# Fitting a minibinder to heme oxygenase

How do you cover a surface that is greasy in some places and strongly charged in others? This site on heme oxygenase, the enzyme that degrades heme, mixes hydrophobic side chains with glycine-rich backbone, arginines and lysines. A binder has to bury the nonpolar parts without leaving polar groups stripped of both water and partners.

Target sequence: MAEPIPFSAALRERSSGAHSGSEHSGFMADLLQGRGTRDDYIALVAQHCDKLTRLPALEADLEFLIGPDWREQVEALPTTARYVERIERVGATWPGGFVAHHYTRYLGDLSGGLFIGKLMQRQFGFDTNGIGFYLFGDIADPRAFKEVYREQLDAAPWDAAEQERVIDEVLLAYRFNTELFEDLGRAKQSSAA

Starting minibinder, 63 residues: MKINLLDFVKRAARRSRSPEEFIEKLEDFLRENPDLDFNDLSDDEFREIARIYSEVYFEYLNL

All contacts and outcomes here come from predicted structures evaluated at the interface, and none is measured. Each design is compared with the parent sequence, meaning the best one so far.

## 1. F46→Y

With F46→Y, in the binder's third helix, predicted binding is unchanged. Phenylalanine lies against target L119, R122 and Q123, and tyrosine keeps L119 and R122. The ring seems to do the useful work, with no net benefit from a hydroxyl, and F46 stays.

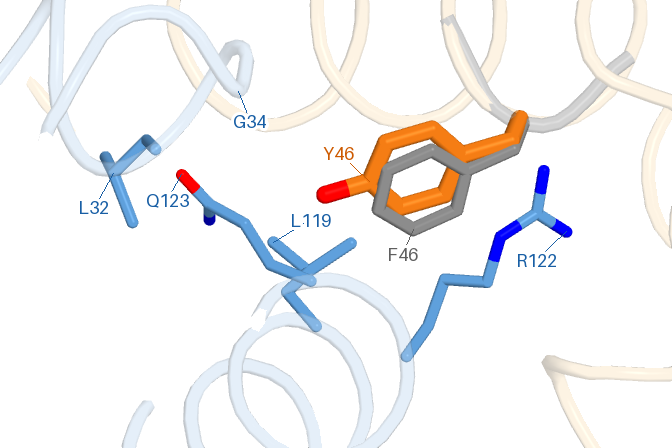
F46→Y near target L119, R122 and Q123, with the old side chain in gray, the new one in orange and target residues in blue. In every panel, a dashed line is a polar contact in that particular model; the text follows the consensus of the predictions, so the two can differ.

## 2. D43→E

D43→E, early in helix 3, scores level with the parent sequence. Aspartate forms a salt bridge with target R122, whereas the longer glutamate only grazes it. A new hydrogen bond from binder Y60 to the backbone of target L107 may offset that loss. The substitution is not kept.

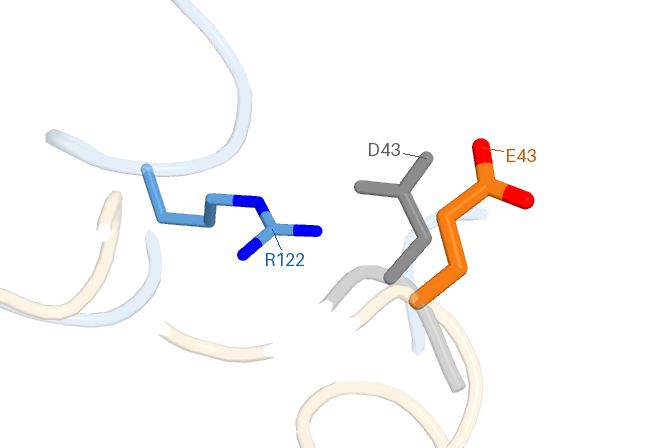
D43→E beside target R122.

## 3. L61→M

L61→M, at the end of helix 3, ranks neither better nor worse. Leucine skims target S16, A18 and H19, while methionine makes a backbone hydrogen bond with H19. The more flexible chain finds no substantial packing here, and the parent sequence stands.

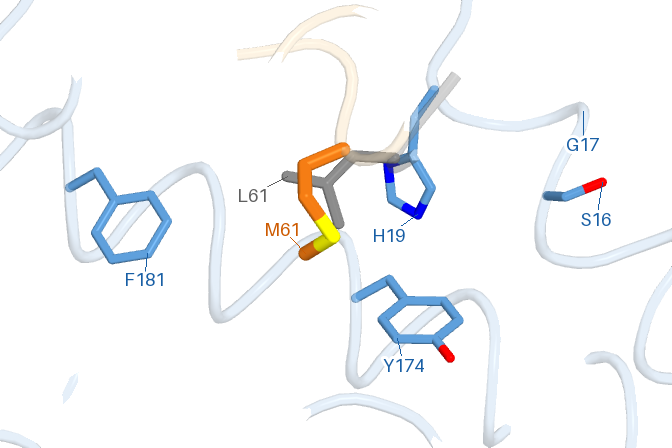
L61→M with target S16, G17, H19, Y174 and F181.

## 4. S42→P, F58→V and L63→Q

Together, S42→P, F58→V and L63→Q leave predicted binding unchanged. Binder loop position 42 remains at the fringe of target R122. In helix 3, valine retains phenylalanine's contact with target A29 but gives up M28. At the C-terminus, glutamine trades a backbone hydrogen bond with target G17 for glancing contacts.

Elsewhere, binder I23 and R31 gain packing while E20 loses its salt bridges to target R12 and R150. Gains and losses may cancel, and nothing is carried forward.

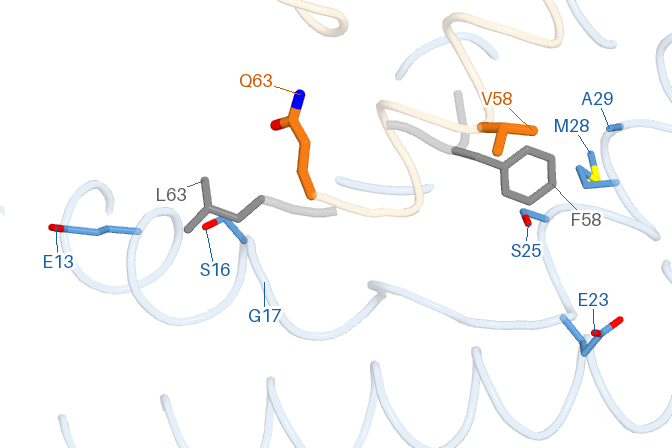
L63→Q and F58→V with target S16, G17, S25, M28 and A29.

## 5. E24→D, Y53→F and L61→M

The design carrying E24→D, Y53→F and L61→M is a better predicted binder. In helix 2, the shorter aspartate keeps the salt bridge to target K146 and now simply rests against R143. Binder Y53 hydrogen-bonds to the backbone of target G112 and sits among F115, I116 and L119. Phenylalanine loses the bond, keeps those hydrophobic neighbors and adds packing with target L32 and G112.

Binder M61 now settles against target G108, and binder L30 and L36 pick up target K118. Removing the hydroxyl may let ring 53 seat more snugly, but no substitution can take sole credit, and L61→M was neutral alone. All three enter the parent sequence.

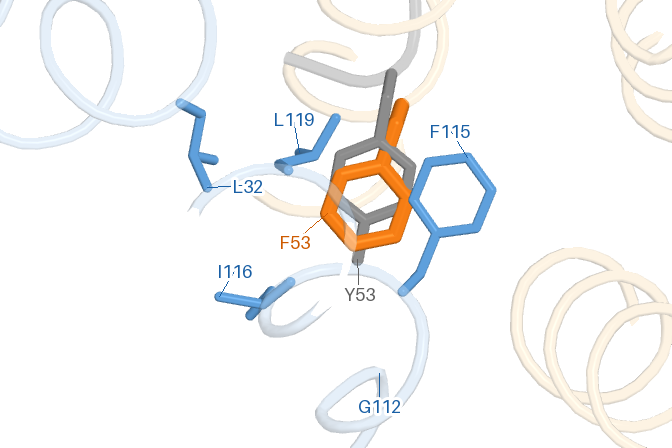
Y53→F among target L32, G112, F115, I116 and L119.

## 6. E27→S, F38→G and F53→L

Combining E27→S, F38→G and F53→L scores far below the parent sequence. The binder can no longer be placed reliably, so only the old contacts offer clues. Binder E27 hydrogen-bonds to the backbone of target G112, G113 and L114, where a helix begins and exposed amides would suit a carboxylate. Binder F38 covers target F115, K118 and L119, and F53 shares that hydrophobic patch.

Serine lacks the reach and charge, glycine has no side chain, and leucine offers less surface than a ring. Any of these losses could be responsible, and all three substitutions are discarded.

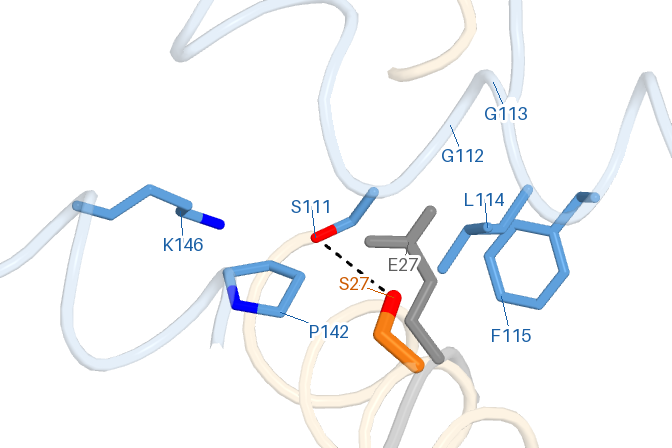
E27→S beside target G112, G113, L114 and F115.

## 7. L41→I, N62→G and L63→Q

L41→I, N62→G and L63→Q, all in loops, are computed to be neutral as a set. Isoleucine preserves the backbone hydrogen bond to target R122, as expected for a main-chain interaction. Glycine gives up asparagine's hydrogen bonds to the backbone of target S15, G17 and A18, and glutamine loses leucine's contact with target F181. In this arrangement the tail apparently contributes little. None is adopted.

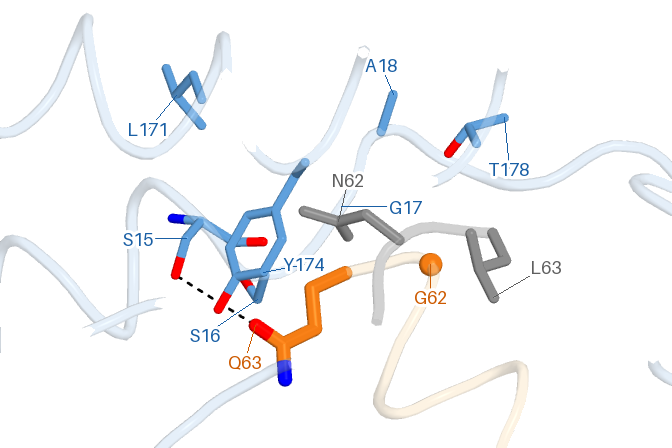
N62→G and L63→Q near target S15, G17, A18 and Y174.

## 8. S42→E

Predicted binding is unchanged by S42→E. Either loop residue only brushes target R122, a reminder that a nearby opposite charge does not guarantee a salt bridge. Binder E27 does gain one with target K146, without evident benefit, and serine remains.

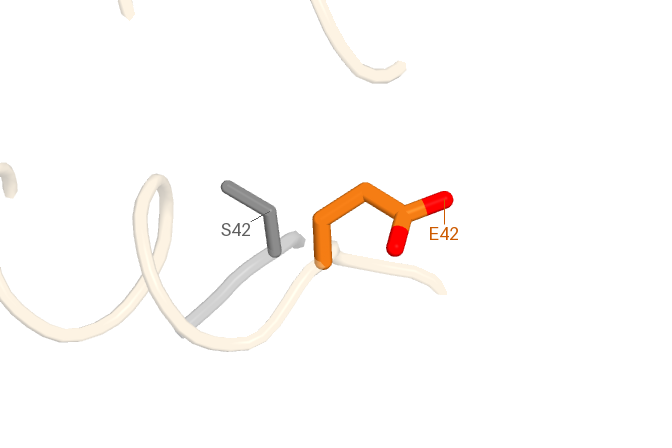
S42→E, with no target residue close enough to be drawn.

## 9. N62→T

N62→T ranks alongside the parent sequence. Asparagine bonds to the backbone of target S15, G17 and A18 and leans on H19, while threonine, with its methyl group, meets F181 instead. This looks like an even exchange of polar for nonpolar contact, and N62 stays.

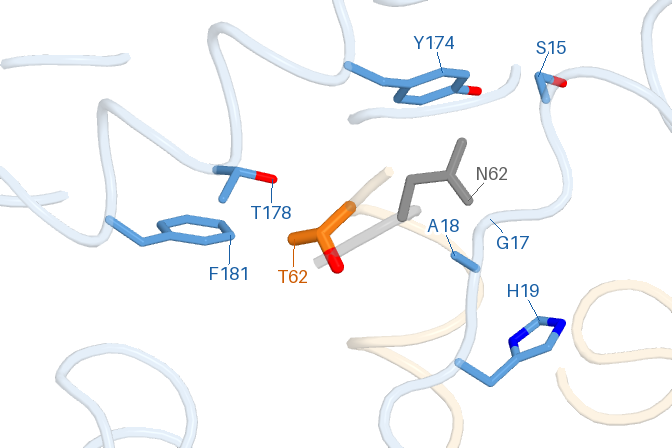
N62→T with target S15, G17, A18, H19 and F181.

## 10. E55→H

E55→H makes no appreciable difference to predicted binding. Neither side chain engages the target consistently from this helix 3 position, which probably explains why the charge is dispensable. Binder E20 gains a salt bridge to target K146, while contacts with target K118 and D141 thin out. The parent sequence keeps E55.

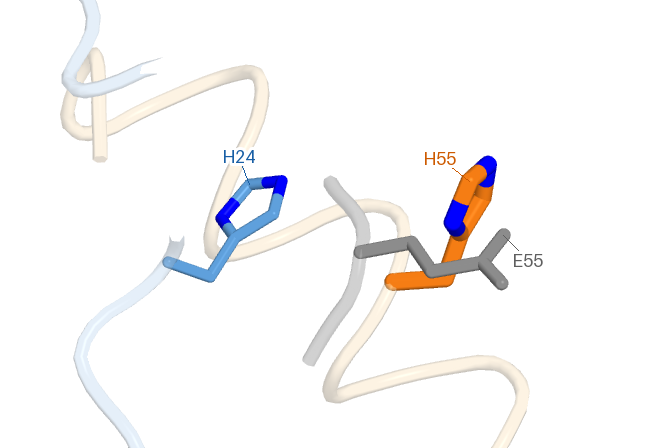
E55→H near target H24.

## 11. Y57→L

Y57→L scores on a par with the parent sequence. Tyrosine spans target L32 and I116 from helix 3, but leucine reaches only I116. A smaller hydrophobe seems adequate, perhaps helped by a new contact between binder F58 and target H24. It is not carried forward.

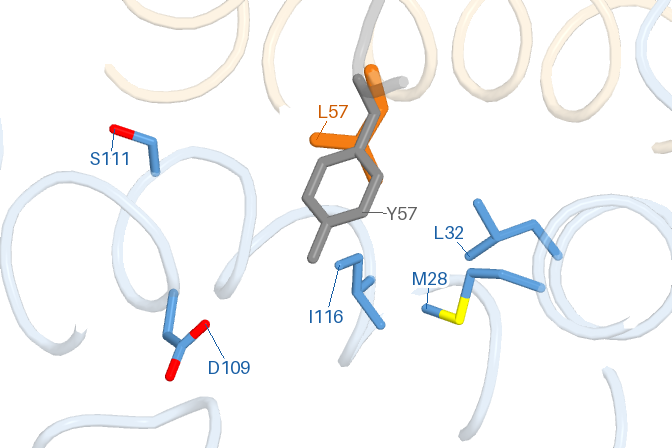
Y57→L among target M28, L32 and I116.

## 12. F58→V

On its own, F58→V is computed to be favorable. Phenylalanine covers target M28 and A29, whereas valine touches only A29, and binder L63 moves onto M28. In this arrangement L63 also contacts target F181 and shares a backbone hydrogen bond with S25, while binder N62 bonds to target T178.

The likely lesson is that trimming one side chain makes room for another. That would also fit the neutral design 4, where valine came without a leucine at position 63 to fill the space. V58 joins the parent sequence.

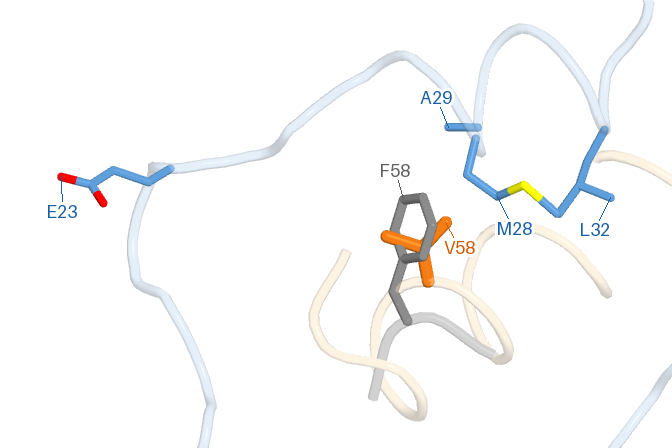
F58→V beside target M28, A29 and L32.

## 13. L63→Q

With L63→Q alone, predicted binding is reduced. Leucine's packing against target M28 and F181 disappears, along with the backbone bond to S25, and glutamine lies loosely near target S15, S16, A18 and H19. Binder M61 shifts onto M28 and F181, but leaves target G108.

The same substitution was tolerated within designs 4 and 7, plausibly because their parent sequences had no contact between binder L63 and target M28 to lose. Leucine is retained.

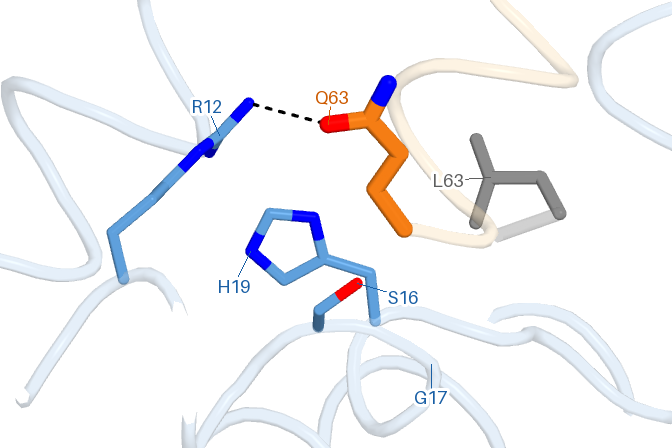
L63→Q near target S16, G17 and H19, with the old binder superimposed on the new pose.

## 14. E20→D, R51→Y and L63→F

E20→D, R51→Y and L63→F together rank worse. The shorter acid in helix 2 keeps its salt bridge to target R12 but loses R150. Tyrosine lies against target Q33, as arginine did. Phenylalanine leaves the M28 and F181 patch of the target and makes only faint contact with S15, S16 and Y174.

Hydrophobicity alone may therefore be insufficient at binder position 63, although the lost salt bridge could also contribute. The set is dropped.

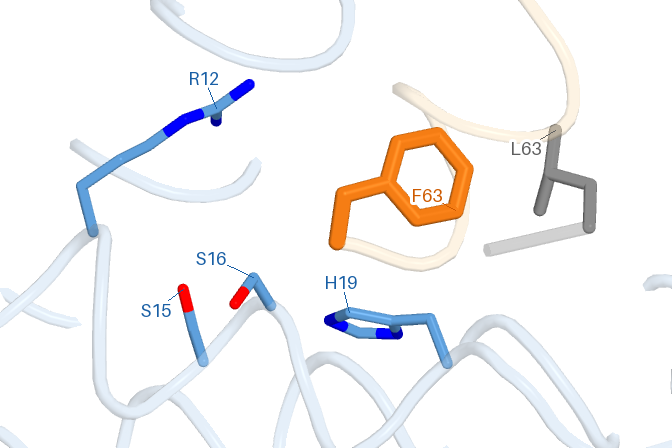
L63→F near target S15, S16 and H19, with the old binder overlaid on the new pose.

## 15. E59→A

E59→A is computed to be neutral. Glutamate has no lasting target partner at this helix 3 position, and alanine just grazes target G17. There appears to be little to lose or gain, and the parent sequence is unaltered.

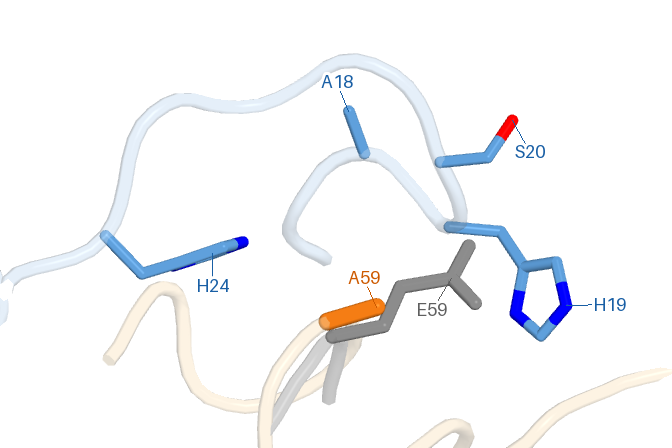
E59→A near target A18, H19, S20 and H24.

## 16. I23→L, E27→D and F46→Y

The combination of I23→L, E27→D and F46→Y scores level with the parent sequence. Leucine fits more closely against target S111 and G112. Aspartate preserves the backbone hydrogen bonds to target G112, G113 and L114 and extends them to F115, suggesting that either acid can cap this helix. Tyrosine bonds to the backbone of target L119 but loses Q123.

Meanwhile, binder R31 loses its salt bridge to target D141. The added hydrogen bonds bring no net gain, perhaps because they replace bonds to water, and none of the substitutions is kept.

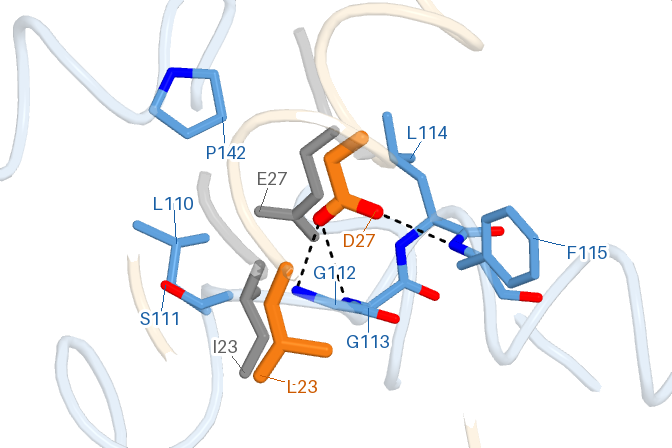
E27→D and I23→L along target S111, G112, G113, L114 and F115.

## 17. I49→Q, F53→Y and N62→E

I49→Q, F53→Y and N62→E give a poorer predicted binder. Glutamine still touches target F115, but puts a polar amide where isoleucine offered hydrocarbon. Tyrosine regains its bond to the backbone of target G112 and loses L119, while binder E27 loses its bonds to target G112 and G113. In the tail, glutamate exchanges target A18 and T178 for S25 and F181.

The hydroxyl may disturb the neighboring helix cap, although Y53 and E27 both bond to that backbone in the starting binder. The individual effects cannot be separated, and the parent sequence stands.

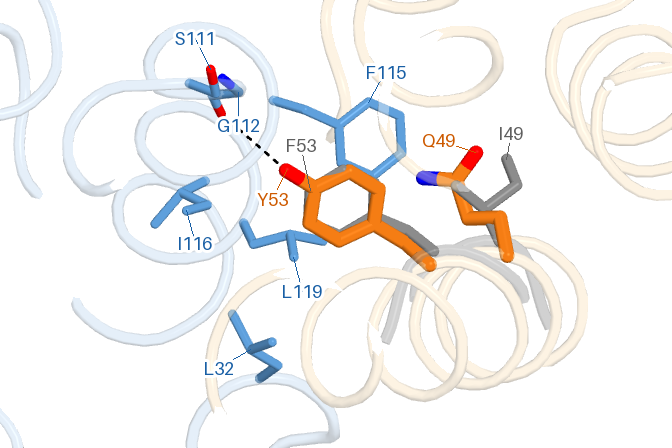
F53→Y and I49→Q with target L32, G112, F115, I116 and L119.

## 18. S16→A, F46→Y and L63→Q

S16→A, F46→Y and L63→Q are computed to be unfavorable together. Binder loop position 16 has no stable target contact before or after. Tyrosine again swaps target Q123 for a bond to the L119 backbone. Glutamine leaves target S25, M28 and F181 to rest on target S16. Since F46→Y was neutral in design 1 and L63→Q unfavorable in design 13, the tail is the likeliest cause. Nothing is carried forward.

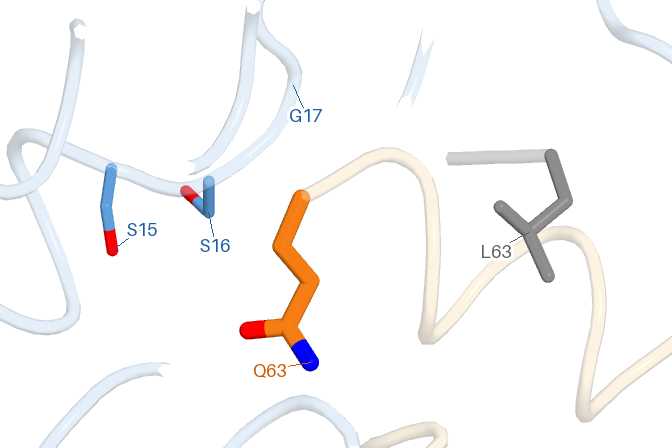
L63→Q near target S15, S16 and G17, with the old binder aligned to the new pose.

## What this target wants from a binder

The best sequence overall is design 12, carrying E24→D, Y53→F, F58→V and L61→M. It ranks far better than the start, and its interface is predicted with confidence.

Final sequence: MKINLLDFVKRAARRSRSPEEFIDKLEDFLRENPDLDFNDLSDDEFREIARIFSEVYVEYMNL

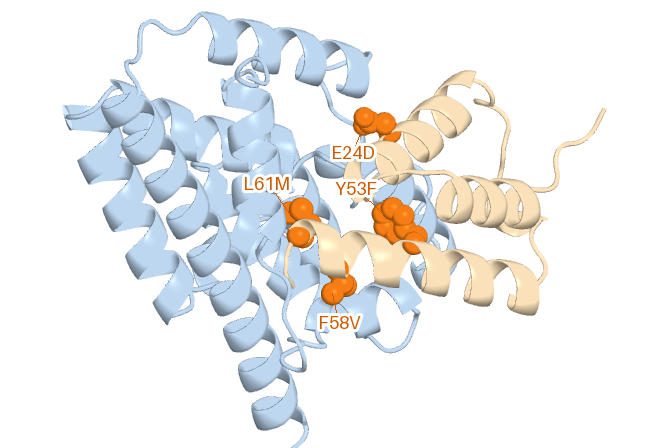
The whole final complex, with the target in pale blue, the binder in pale orange and side chains that differ from the start as orange spheres.

The predictions favor a hydrophobic face over target L32, F115, I116 and L119, built from binder L26, L30, F38, F46, I49, F53 and Y57. Tyrosine is tolerated at position 46 and leucine at 57. Beside this face, they favor an acid at binder position 27 for the target backbone at G112 to L114. Binder E20, D24, D28 and D43 pair with the surrounding arginines and lysine, though extra salt bridges bring no consistent gain.

At the C-terminal end, the predictions favor a small hydrophobe, valine, at binder position 58 together with leucine at 63, which can then reach target M28 and F181. The substitutions tried at binder positions 42, 55 and 59 matter little.

The clearest single thing to avoid is glutamine at 63 once that leucine is seated. Shrinking binder positions 27, 38 and 53 together is strongly disfavored. Phenylalanine at 63, glutamine at 49 and a return to tyrosine at 53 also deserve caution, though each was tried only alongside other substitutions.